# Antibody edits against a dihydrodipicolinate synthase family protein

The target is a dihydrodipicolinate synthase family protein from Actinomycetes, and the binder is an antibody Fv, with residues numbered sequentially along each chain.

Target sequence: MTATSDPPPDTARFVAHLDARMRAGVLCFPLTPFTADGELDLGAFREYFAGQLEADPAAAFVACGTGEFFSLTLDEYSALLRTAVEVADGRVPVLAGVGYGWALARQFAERAVDAGADGGLLMPHYLVKA

Starting antibody: VH: EVQLQQSGAELVKPGASVKLSCTASGFNTIYSQLHWVKQRPEQGLEWIGRINLAIGFSKYDPKFQGKATITADTSSNTAYLQLSSLTSEDTAVYYCARGNTLEYWGQGTTLTVSS VL: DIVLTQSQKFMSTSVGDRVSVTCKASQNLIIFLAWYQQKPGQSPKALIYSSSNRFSGVPDRFTGSGSGTDFTLTISNVQSEDLAEYFCQQYLQLPFTFGGGTKLEIK

A model of the two together, with the target as the first chain:
């Protein structure tokens, strides 16, 4: 998919809203649970993430460093994000980790968009600036 | 409580355009996706596309590219479906629905395209 | 596009019976399949998401099961108000797609 580079008219407003929200609240970096056999545990994640959202965080950064981004296949990543978006239900913005080299990052970004994520985080260290 | 209120029935001529609306109300909808779905008796349910109400970004089924345009007015929590170059194939009931799983549905808008 | 096939277009049952509606996907959906009920003249109503999770307010007699390519909606203790058409829908990938529907009739 060759996406247009022009942002929609409301993108600047959304970014300003997100920035104000993040300055006033707590950020959530959920863990990604796996079963003893190493399989992604979506049921456990659903319950765990719903609990995290009870605190009304400013945003949730799913599948980032603490969320085991580098341990997820594309299909696992998609499933995790769809579950997160489903649980958040439009109450809290869901941002997705995106990384690796250019070609893989594009594929992960496409999956994040398809799953309904509100944005992406290119490398977790961007948000951990002193 | 979440509610989706759709605009009223439309009777239009072939070749014209029409713009249907869907207004979402309720709390916790800032970051929600709103979808449009077409229903014809013999063709069942067809997903047209969706829009993120917060940022105005839309995605479409390729079959509706060029036919359908989905927009939103975030200040009024209203999404729009514009259908162009109408033909008899566009006669249908059009639903809006909210959420990644289409949890809430509007009442439907009947569009009739007739000479 | 992912094709969803509901092989039974019509099913007939009686109040108190147990009936199962099937949905087969052309691709592995993992668990990202939903079920909807549409009564005559009404909008669809969401029943099940993630294969087996009931939406709030859906009676316990509606049970979803399955994963991968084979999914089932089971209605136990069928009631007269369950007269409706039932659709499956996948939300694994865009475009989202629906099954052709199964009309449930009460004898």
């Amino acid at each position: 998919m060759t996406a247009t580079s022009d942002p929609p008219p409301d993108t600047a407003r959304f970014v300003a809203h997100l920035d104000a929200r993040m300055r006033a609240g707590v950020l959530c970096f959920p863990l990604t649970p796996f079963t003893a056999d190493g399989e992604l545990d979506l049921g456990a994640f659903r319950e765990y993430f719903a609990g995290q959202l009870e605190a009304d965080p400013a945003a949730a950064f799913v599948a980032c460093g603490t969320g085991e981004f580098f341990s997820l296949t594309l299909d696992e990543y998609s499933a995790l994000l769809r579950t997160a978006v489903e649980v958040a239900d439009g109450r809290v913005p869901v941002l997705a980790g995106v990384g690796y080299g250019w070609a893989l990052a594009r594929q992960f970004a496409e999956r994040a968009v398809d799953a309904g994520a509100d944005g992406g985080l290119l490398m977790p260290h961007y948000l951990v600036k002193a | 409580e979440v509610q989706l209120q759709q605009s009223g029935a439309e009777l239009v001529k072939p070749g014209a355009s029409v713009k249907l609306s869907c207004t979402a109300s309720g709390f916790n909808t800032i970051y929600s996706q709103l979808h449009w779905v077409k229903q014809r008796p013999e063709q069942g349910l067809e997903w047209i596309g969706r829009i993120n109400l917060a940022i105005g970004f839309s995605k479409y089924d390729p079959k509706f590219q060029g036919k359908a345009t989905i927009t939103a007015d975030t200040s009024s929590n209203t999404a729009y479906l514009q259908l162009s170059s109408l033909t008899s194939e566009d006669t249908a009931v059009y639903y809006c629905a909210r959420g990644n799983t289409l949890e809430y549905w509007g009442q439907g808008t009947t569009l009739t395209v007739s000479s | 596009d992912i094709v969803l096939t509901q092989s039974q277009k019509f099913m007939s049952t009686s109040v108190g019976d147990r009936v199962s509606v099937t949905c087969k996907a052309s691709q592995n959906l993992i668990i990202f399949l939903a079920w909807y009920q549409q009564k005559p003249g009404q909008s669809p109503k969401a029943l099940i998401y993630s294969s087996s999770n009931r939406f709030s307010g859906v009676p316990d007699r509606f049970t979803g099961s399955g994963s991968g390519t084979d999914f089932t909606l089971t209605i136990s203790n069928v009631q007269s108000e369950d007269l409706a058409e039932y659709f499956c829908q996948q939300y694994l990938q865009l475009p989202f797609t629906f099954g052709g529907g199964t009309k449930l009739e009460i004898k």

All structures and binding outcomes described here were computed, not measured.

## Heavy-chain N100→L / light-chain I30→K

The first incumbent was the starting antibody. Heavy-chain N100, in CDR-H3, packed against the target's V85. Light-chain I30, in CDR-L1, only grazed the target's A79. The edits put a greasy side chain at the first position and a charged one at the second.

The mutant was predicted to be strongly damaging to binding, and the incumbent stayed. Neither new side chain could be placed reliably, so there are no new contacts to read. One possible reason is that lysine brought a charge to a spot where a nonpolar residue had sat beside an alanine, but the two edits were not separated.

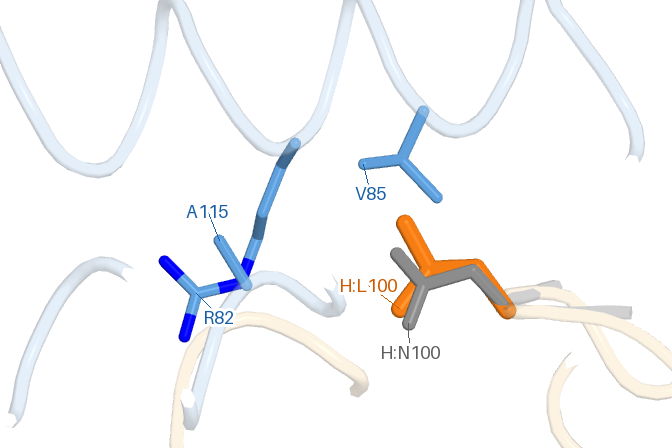
Heavy-chain N100→L with the target's R82, V85 and A115; the old side chain is gray, the new one orange and the target's residues blue. In every panel, a dashed line is a polar contact in that particular model; a bond that most other predictions lack is treated as absent in the text.

## Heavy-chain R50→K / heavy-chain R98→F

Heavy-chain R50, in CDR-H2, used its side chain to hydrogen-bond the target's backbone at V113 and D114. Heavy-chain R98, in CDR-H3, came just within reach of the target's D89. Lysine kept the positive charge at 50, while phenylalanine removed it at 98.

The calculation strongly disfavored this mutant, so the incumbent was unchanged. The model settled on no dependable position for either residue. Losing a positive charge near D89 may have contributed, though the pair cannot show which edit did the harm.

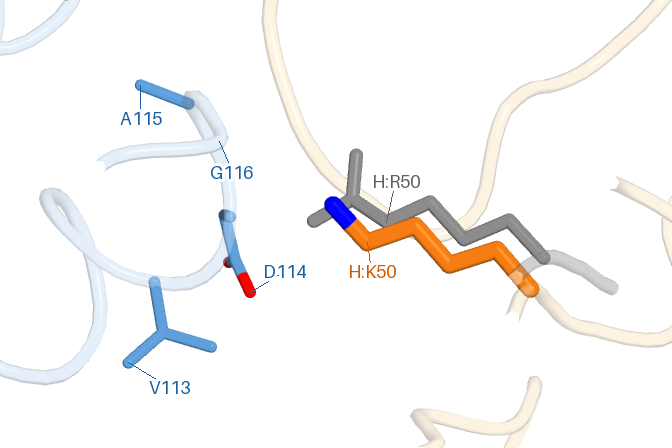
Heavy-chain R50→K with the target's V113, D114, A115 and G116.

## Heavy-chain Y31→I

Heavy-chain Y31, in CDR-H1, had the broadest contact in the interface. It packed against the target's F14, H17, G90, R91, V92 and P93, hydrogen-bonded to H17, and paired backbone to backbone with G90. Isoleucine is nonpolar too, but has neither a ring nor a hydroxyl.

This single edit was predicted to impair binding, and the incumbent was kept. The new side chain's placement was too uncertain to list contacts. The likely reason is the loss of the aromatic ring and hydroxyl, which isoleucine cannot replace.

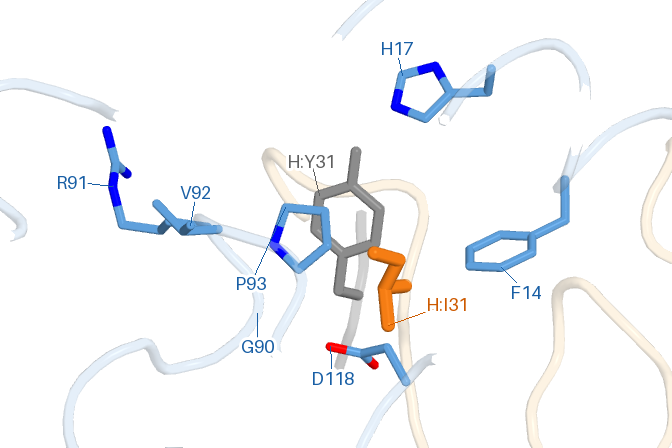
Heavy-chain Y31→I with the target's F14, H17, G90, R91, V92, P93 and D118.

## Heavy-chain S32→W / heavy-chain N100→R

Heavy-chain S32, next to Y31 in CDR-H1, lightly touched the target's G90. Heavy-chain N100 again started from its packing on the target's V85. Both edits introduced much larger side chains.

The mutant was far inferior by the score, and the incumbent held. No trustworthy arrangement emerged for the tryptophan or the arginine. Crowding is a plausible cause, since both positions had held small or medium residues close to the target, but the edits were tested only together.

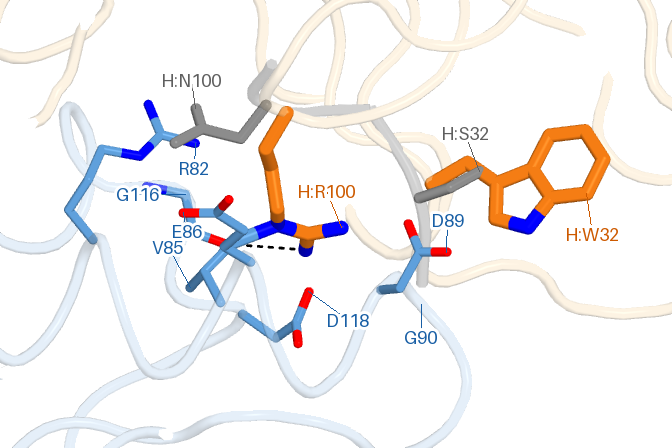
Heavy-chain S32→W and N100→R with the target's R82, V85, E86, D89, G90, G116 and D118.

## Heavy-chain R50→H / heavy-chain R98→H

Here both arginines became histidine. In the incumbent, heavy-chain R50 still hydrogen-bonded the target's backbone at V113 and D114, and heavy-chain R98 still sat at the edge of the target's D89. Histidine is shorter than arginine and usually mostly uncharged at neutral pH.

Binding was predicted to be severely impaired, leaving the incumbent in place. Neither histidine had a pose worth interpreting. Reduced positive charge and reach could explain the drop, with the share of each position unknown.

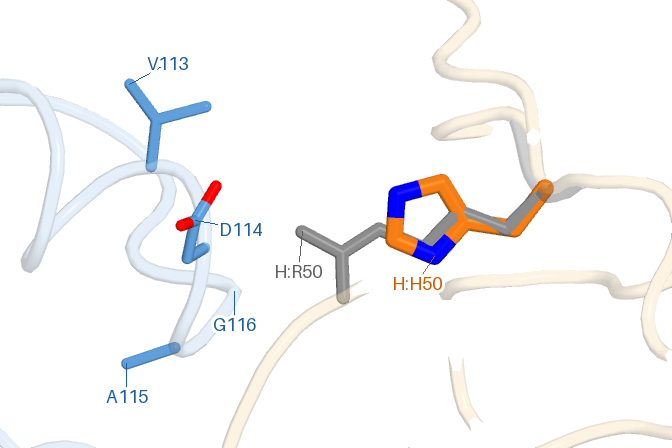
Heavy-chain R50→H, with the variant laid onto the earlier design's pose, beside the target's V113, D114, A115 and G116.

## Heavy-chain R98→N

This edit changed heavy-chain R98 alone. The old arginine had only a marginal contact with the target's D89. Asparagine is polar but shorter and uncharged.

Even by itself, the edit was predicted to be highly damaging, so R98 remained in the incumbent. The asparagine could not be positioned with confidence. Loss of positive charge near D89 is one possible reason, but so slight a contact does not account for so large a drop.

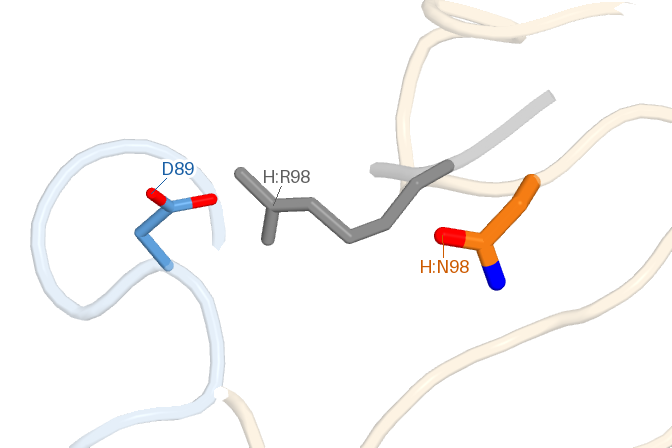
Heavy-chain R98→N with the target's D89.

## Heavy-chain N52→Q

Heavy-chain N52, in CDR-H2, hydrogen-bonded to the target's D118. Glutamine carries the same amide group on a side chain one carbon longer.

The edit was predicted to be tolerated, with binding about level, and the incumbent was retained. In the model, Q52 gave up the bond to D118 and used its side chain to hydrogen-bond the target's backbone at A117. One polar contact probably stood in for the other, which would fit the even result.

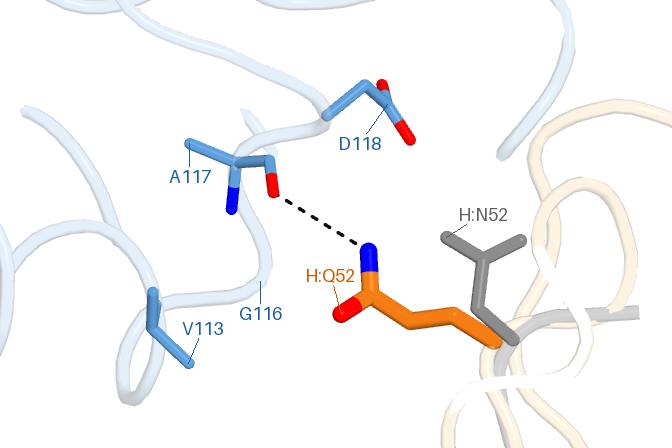
Heavy-chain N52→Q with the target's V113, G116, A117 and D118.

## Heavy-chain Y31→I / heavy-chain A54→L

Heavy-chain Y31 was again exchanged for isoleucine, starting from the same broad contact with the target's F14, H17 and the G90 to P93 stretch. This time heavy-chain A54, in CDR-H2, also became leucine. The alanine had packed on the target's F14.

The mutant was disfavored by the calculation, and the incumbent survived. I31 kept its backbone pairing with G90 but packed only on G90 and P93. L54 packed on the target's R13, F14 and H17, and its backbone hydrogen-bonded to R13. The added contact at 54 apparently did not make up for the missing tyrosine.

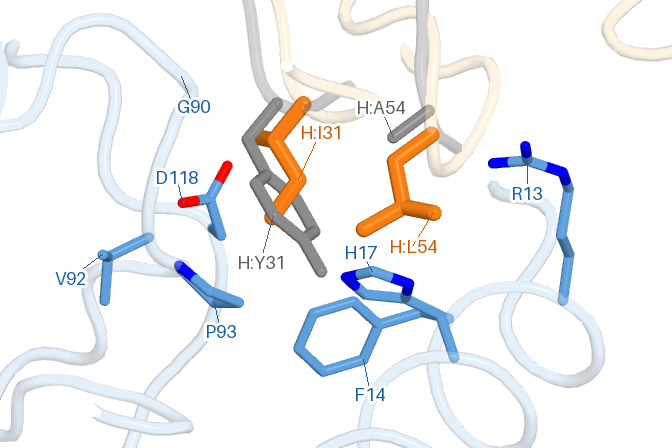
Heavy-chain Y31→I and A54→L with the target's R13, F14, H17, G90, V92, P93 and D118.

## Heavy-chain Y31→R / light-chain I31→L

Two residues numbered 31 changed here, one in each chain. Heavy-chain Y31 lost its ring to a long, charged arginine. Light-chain I31, in CDR-L1, had packed on the target's L42 and became the similarly sized, nonpolar leucine.

The predicted effect was strongly damaging, and the incumbent did not change. Neither replacement was modelled clearly enough to assign contacts. Arginine lacks tyrosine's aromatic ring and adds positive charge near the target's R91, a plausible source of trouble, although the light-chain edit was not tested apart.

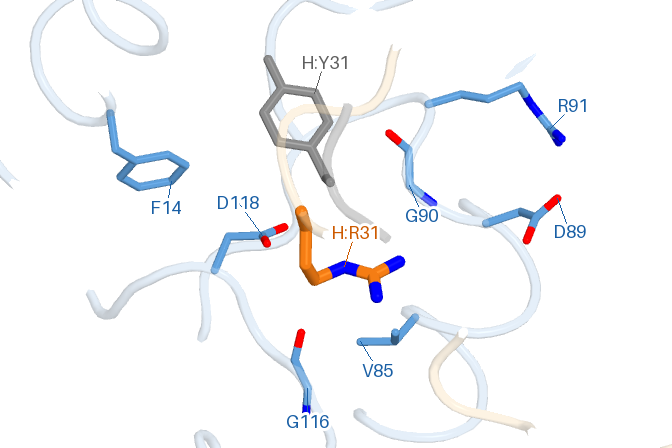
Heavy-chain Y31→R with the target's F14, V85, D89, G90, R91, G116 and D118.

## Heavy-chain T29→N

Heavy-chain T29 sat near the start of CDR-H1 and made only slight contact with the target's G90. Asparagine offered an amide in place of a hydroxyl and a methyl group.

The mutant was superior by the score and became the new incumbent. The side chain of N29 hydrogen-bonded the target's backbone at D89 and packed on G90. Elsewhere, heavy-chain T101 lost its packing on the target's E86. The gain probably came from the amide finding a polar partner that the threonine had not engaged.

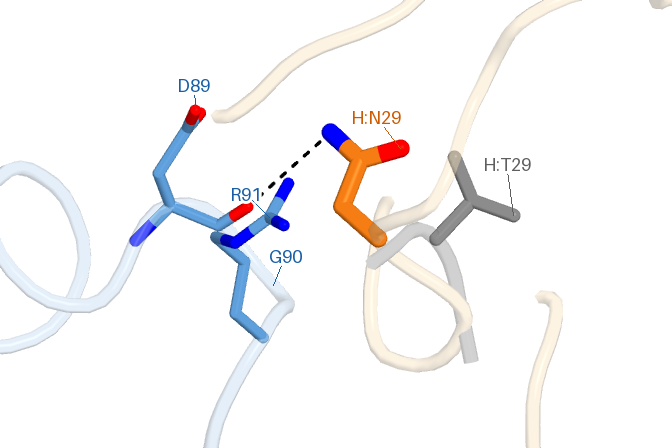
Heavy-chain T29→N with the target's D89, G90 and R91.

## Light-chain S50→H

Light-chain S50, in CDR-L2, hydrogen-bonded to two oppositely charged target residues, R46 and E86. Histidine can also form hydrogen bonds, but is far bulkier.

This edit was predicted to impair binding severely, so the incumbent with N29 stayed. The histidine's location remained unresolved. Its ring may simply have been too large for a site where a small hydroxyl had fitted between neighbors.

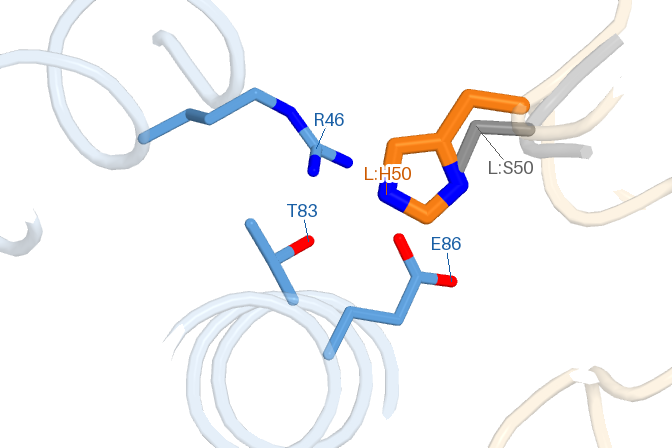
Light-chain S50→H, with the variant laid onto the earlier design's pose, beside the target's R46, T83 and E86.

## Heavy-chain K59→R / light-chain L92→D

Heavy-chain K59, in CDR-H2, packed on the target's V113. Light-chain L92, in CDR-L3, hydrogen-bonded to the target's R82 through its own backbone. The edits kept a positive charge at 59 and introduced a negative one at 92.

Predicted binding was essentially unchanged, and the incumbent carried on. R59 kept the packing on V113 and added a salt bridge with the target's D114. D92 kept its backbone bond and gained a salt bridge with R82. The contacts do not explain why two new charge pairs brought no benefit.

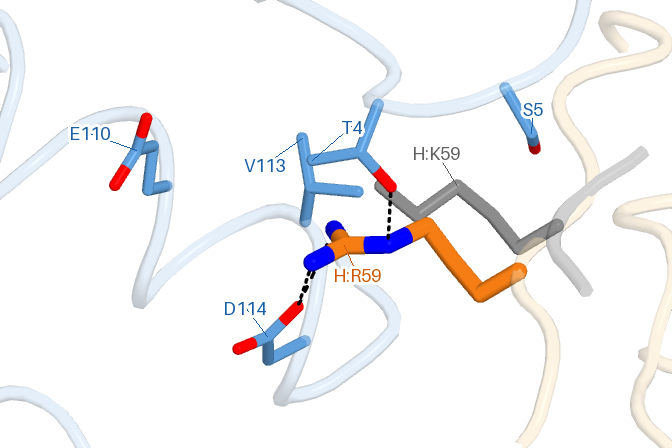
Heavy-chain K59→R with the target's T4, S5, E110, V113 and D114.

## Light-chain I31→F

In this incumbent, light-chain I31 made only faint contact with the target's L42. Phenylalanine provided a larger, aromatic surface at the same CDR-L1 position.

The calculation put the mutant level with the incumbent, which was not replaced. F31 packed on L42, and heavy-chain T74 gained a hydrogen bond to the target's R13. Nothing in the contacts shows why these additions failed to register.

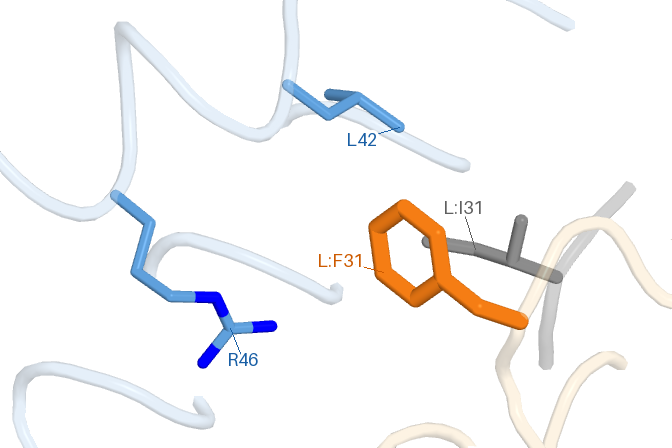
Light-chain I31→F with the target's L42 and R46.

## Heavy-chain A54→M / light-chain L92→N

Heavy-chain A54 had only a methyl group to pack against the target's F14, and methionine extended that nonpolar surface. Light-chain L92 still had its backbone hydrogen bond to the target's R82, and asparagine made its side chain polar.

Together these edits were predicted to be advantageous, and the mutant became the incumbent. M54 packed on both F14 and H17, while N92 lost the backbone bond and merely brushed R82. The larger nonpolar side chain at 54 is the likelier source of the gain, but neither edit was tested alone.

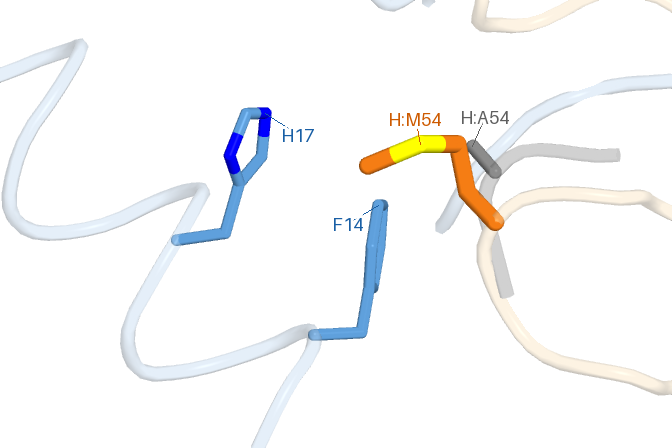
Heavy-chain A54→M with the target's F14 and H17.

## Heavy-chain R50→Y

Heavy-chain R50 came up once more, this time by itself. Its side chain still hydrogen-bonded the target's backbone at V113 and D114. Tyrosine offered an aromatic ring and a hydroxyl, but no positive charge.

The mutant was inferior by the score, and the incumbent kept its arginine. Y50 held no lasting contact with the target. Losing the arginine's hydrogen bonds is the simplest explanation.

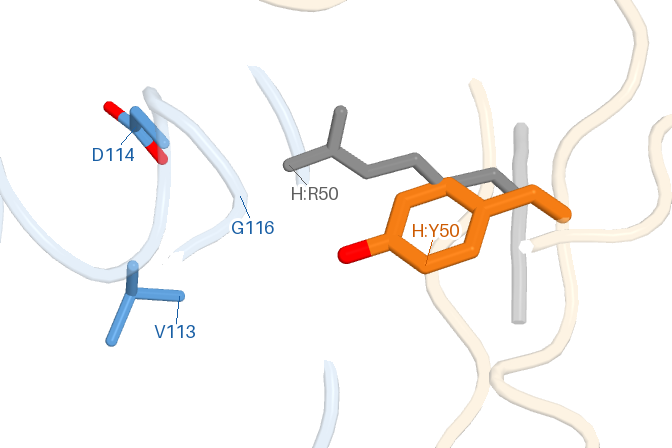
Heavy-chain R50→Y with the target's V113, D114 and G116.

## Heavy-chain N52→K / light-chain N53→R

By now heavy-chain N52 barely reached the target's D118. Light-chain N53, in CDR-L2, had a similarly weak contact with the target's R46. Both edits added positive charge, one near an acidic residue and the other near a basic one.

The pair was predicted to improve binding and became the incumbent. K52 formed a salt bridge with D118, packed on G116 and hydrogen-bonded that residue's backbone. R53 packed on R46 despite the like charges. Heavy-chain Y31 also gained packing on R21, and heavy-chain I55 on D118. In exchange, heavy-chain R50 lost its bond at D114 and light-chain Y91 its packing on E86. Opposite charges at K52 and D118 offer a sensible reason, though the edits were not separated.

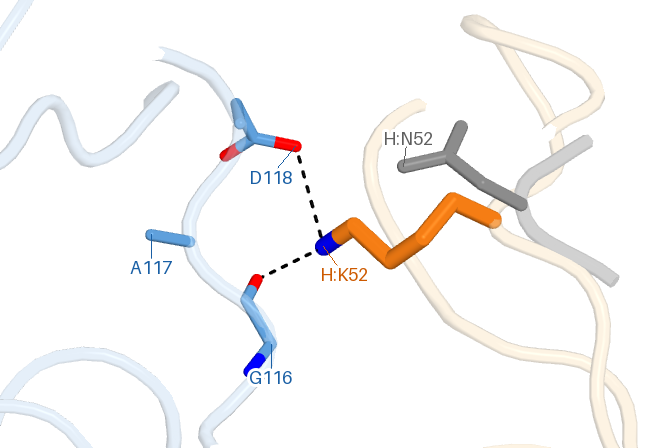
Heavy-chain N52→K with the target's G116, A117 and D118.

## Heavy-chain S32→N

Heavy-chain S32 still touched the target's G90 only lightly. Asparagine was a modest increase in size, with an amide replacing the hydroxyl.

The edit was predicted to be neutral, and the incumbent was left as it was. N32 hydrogen-bonded the target's backbone at D89 and packed on G90. Heavy-chain N29 already made the same kinds of contact there, so the new ones may have been largely redundant.

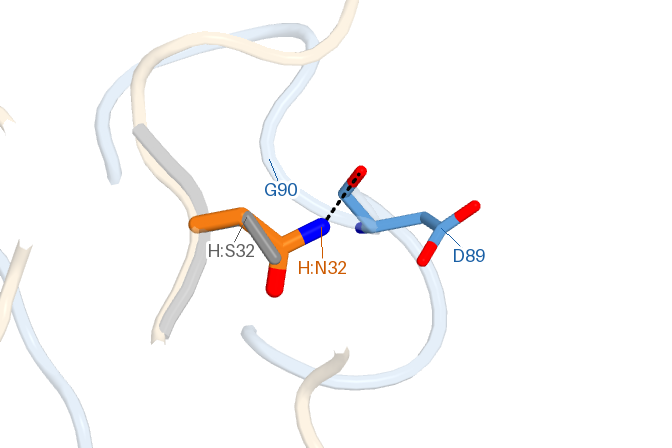
Heavy-chain S32→N with the target's D89 and G90.

## The final antibody

The overall best was the mutant that added heavy-chain K52 and light-chain R53. It carried heavy-chain T29→N, N52→K and A54→M, with light-chain L92→N and N53→R. The calculation favored it by a large margin over the starting antibody, and its modelled interface was confident.

Final antibody: VH: EVQLQQSGAELVKPGASVKLSCTASGFNNIYSQLHWVKQRPEQGLEWIGRIKLMIGFSKYDPKFQGKATITADTSSNTAYLQLSSLTSEDTAVYYCARGNTLEYWGQGTTLTVSS VL: DIVLTQSQKFMSTSVGDRVSVTCKASQNLIIFLAWYQQKPGQSPKALIYSSSRRFSGVPDRFTGSGSGTDFTLTISNVQSEDLAEYFCQQYNQLPFTFGGGTKLEIK

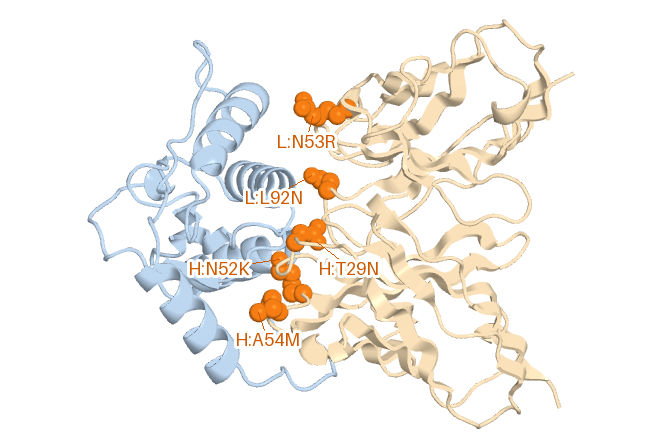
The whole final complex, with the target in pale blue, the binder in pale orange and the side chains that differ from the start as orange spheres.

## What this target wants from a binder

The predictions favored a tyrosine at heavy-chain 31, set against the target's F14, H17 and the G90 to P93 stretch. Isoleucine alone was worse, and no mutant lacking this tyrosine did well. Beside it, a polar side chain suited heavy-chain 29, where asparagine reached the backbone at D89. Asparagine at 32 added nothing further, and tryptophan there failed alongside another edit.

In CDR-H2, the predictions favored arginine at 50, which bonded the target's backbone around V113 and D114. Tyrosine was worse there, while lysine and histidine were tried only alongside changes at 98. Position 52 accepted asparagine or glutamine, and lysine appeared in the best design facing D118. Methionine at 54 looked suited to F14 and H17. Both of these gains came in pairs, so their individual value remains uncertain. Lysine at 59 was adequate, and arginine gave no clear advantage.

In CDR-H3, arginine at 98 looked worth keeping, although its slight target contact does not explain why. Asparagine at 100 is the cautious choice, since leucine and arginine both appeared in poor mutants, each with a second edit.

On the light chain, a small serine at 50 was favored between R46 and E86, and histidine was strongly disfavored. Position 31 accepted isoleucine or phenylalanine. Position 92 looked permissive, but was only ever changed with another residue. Arginine at 53 belonged to the best design, with its own contribution unresolved.

The broader advice is to keep the heavy-chain tyrosine and the two arginines, place positive charge near D118, and avoid bulk at light-chain 50. New contacts alone are a poor guide, because several mutants gained them without any predicted improvement.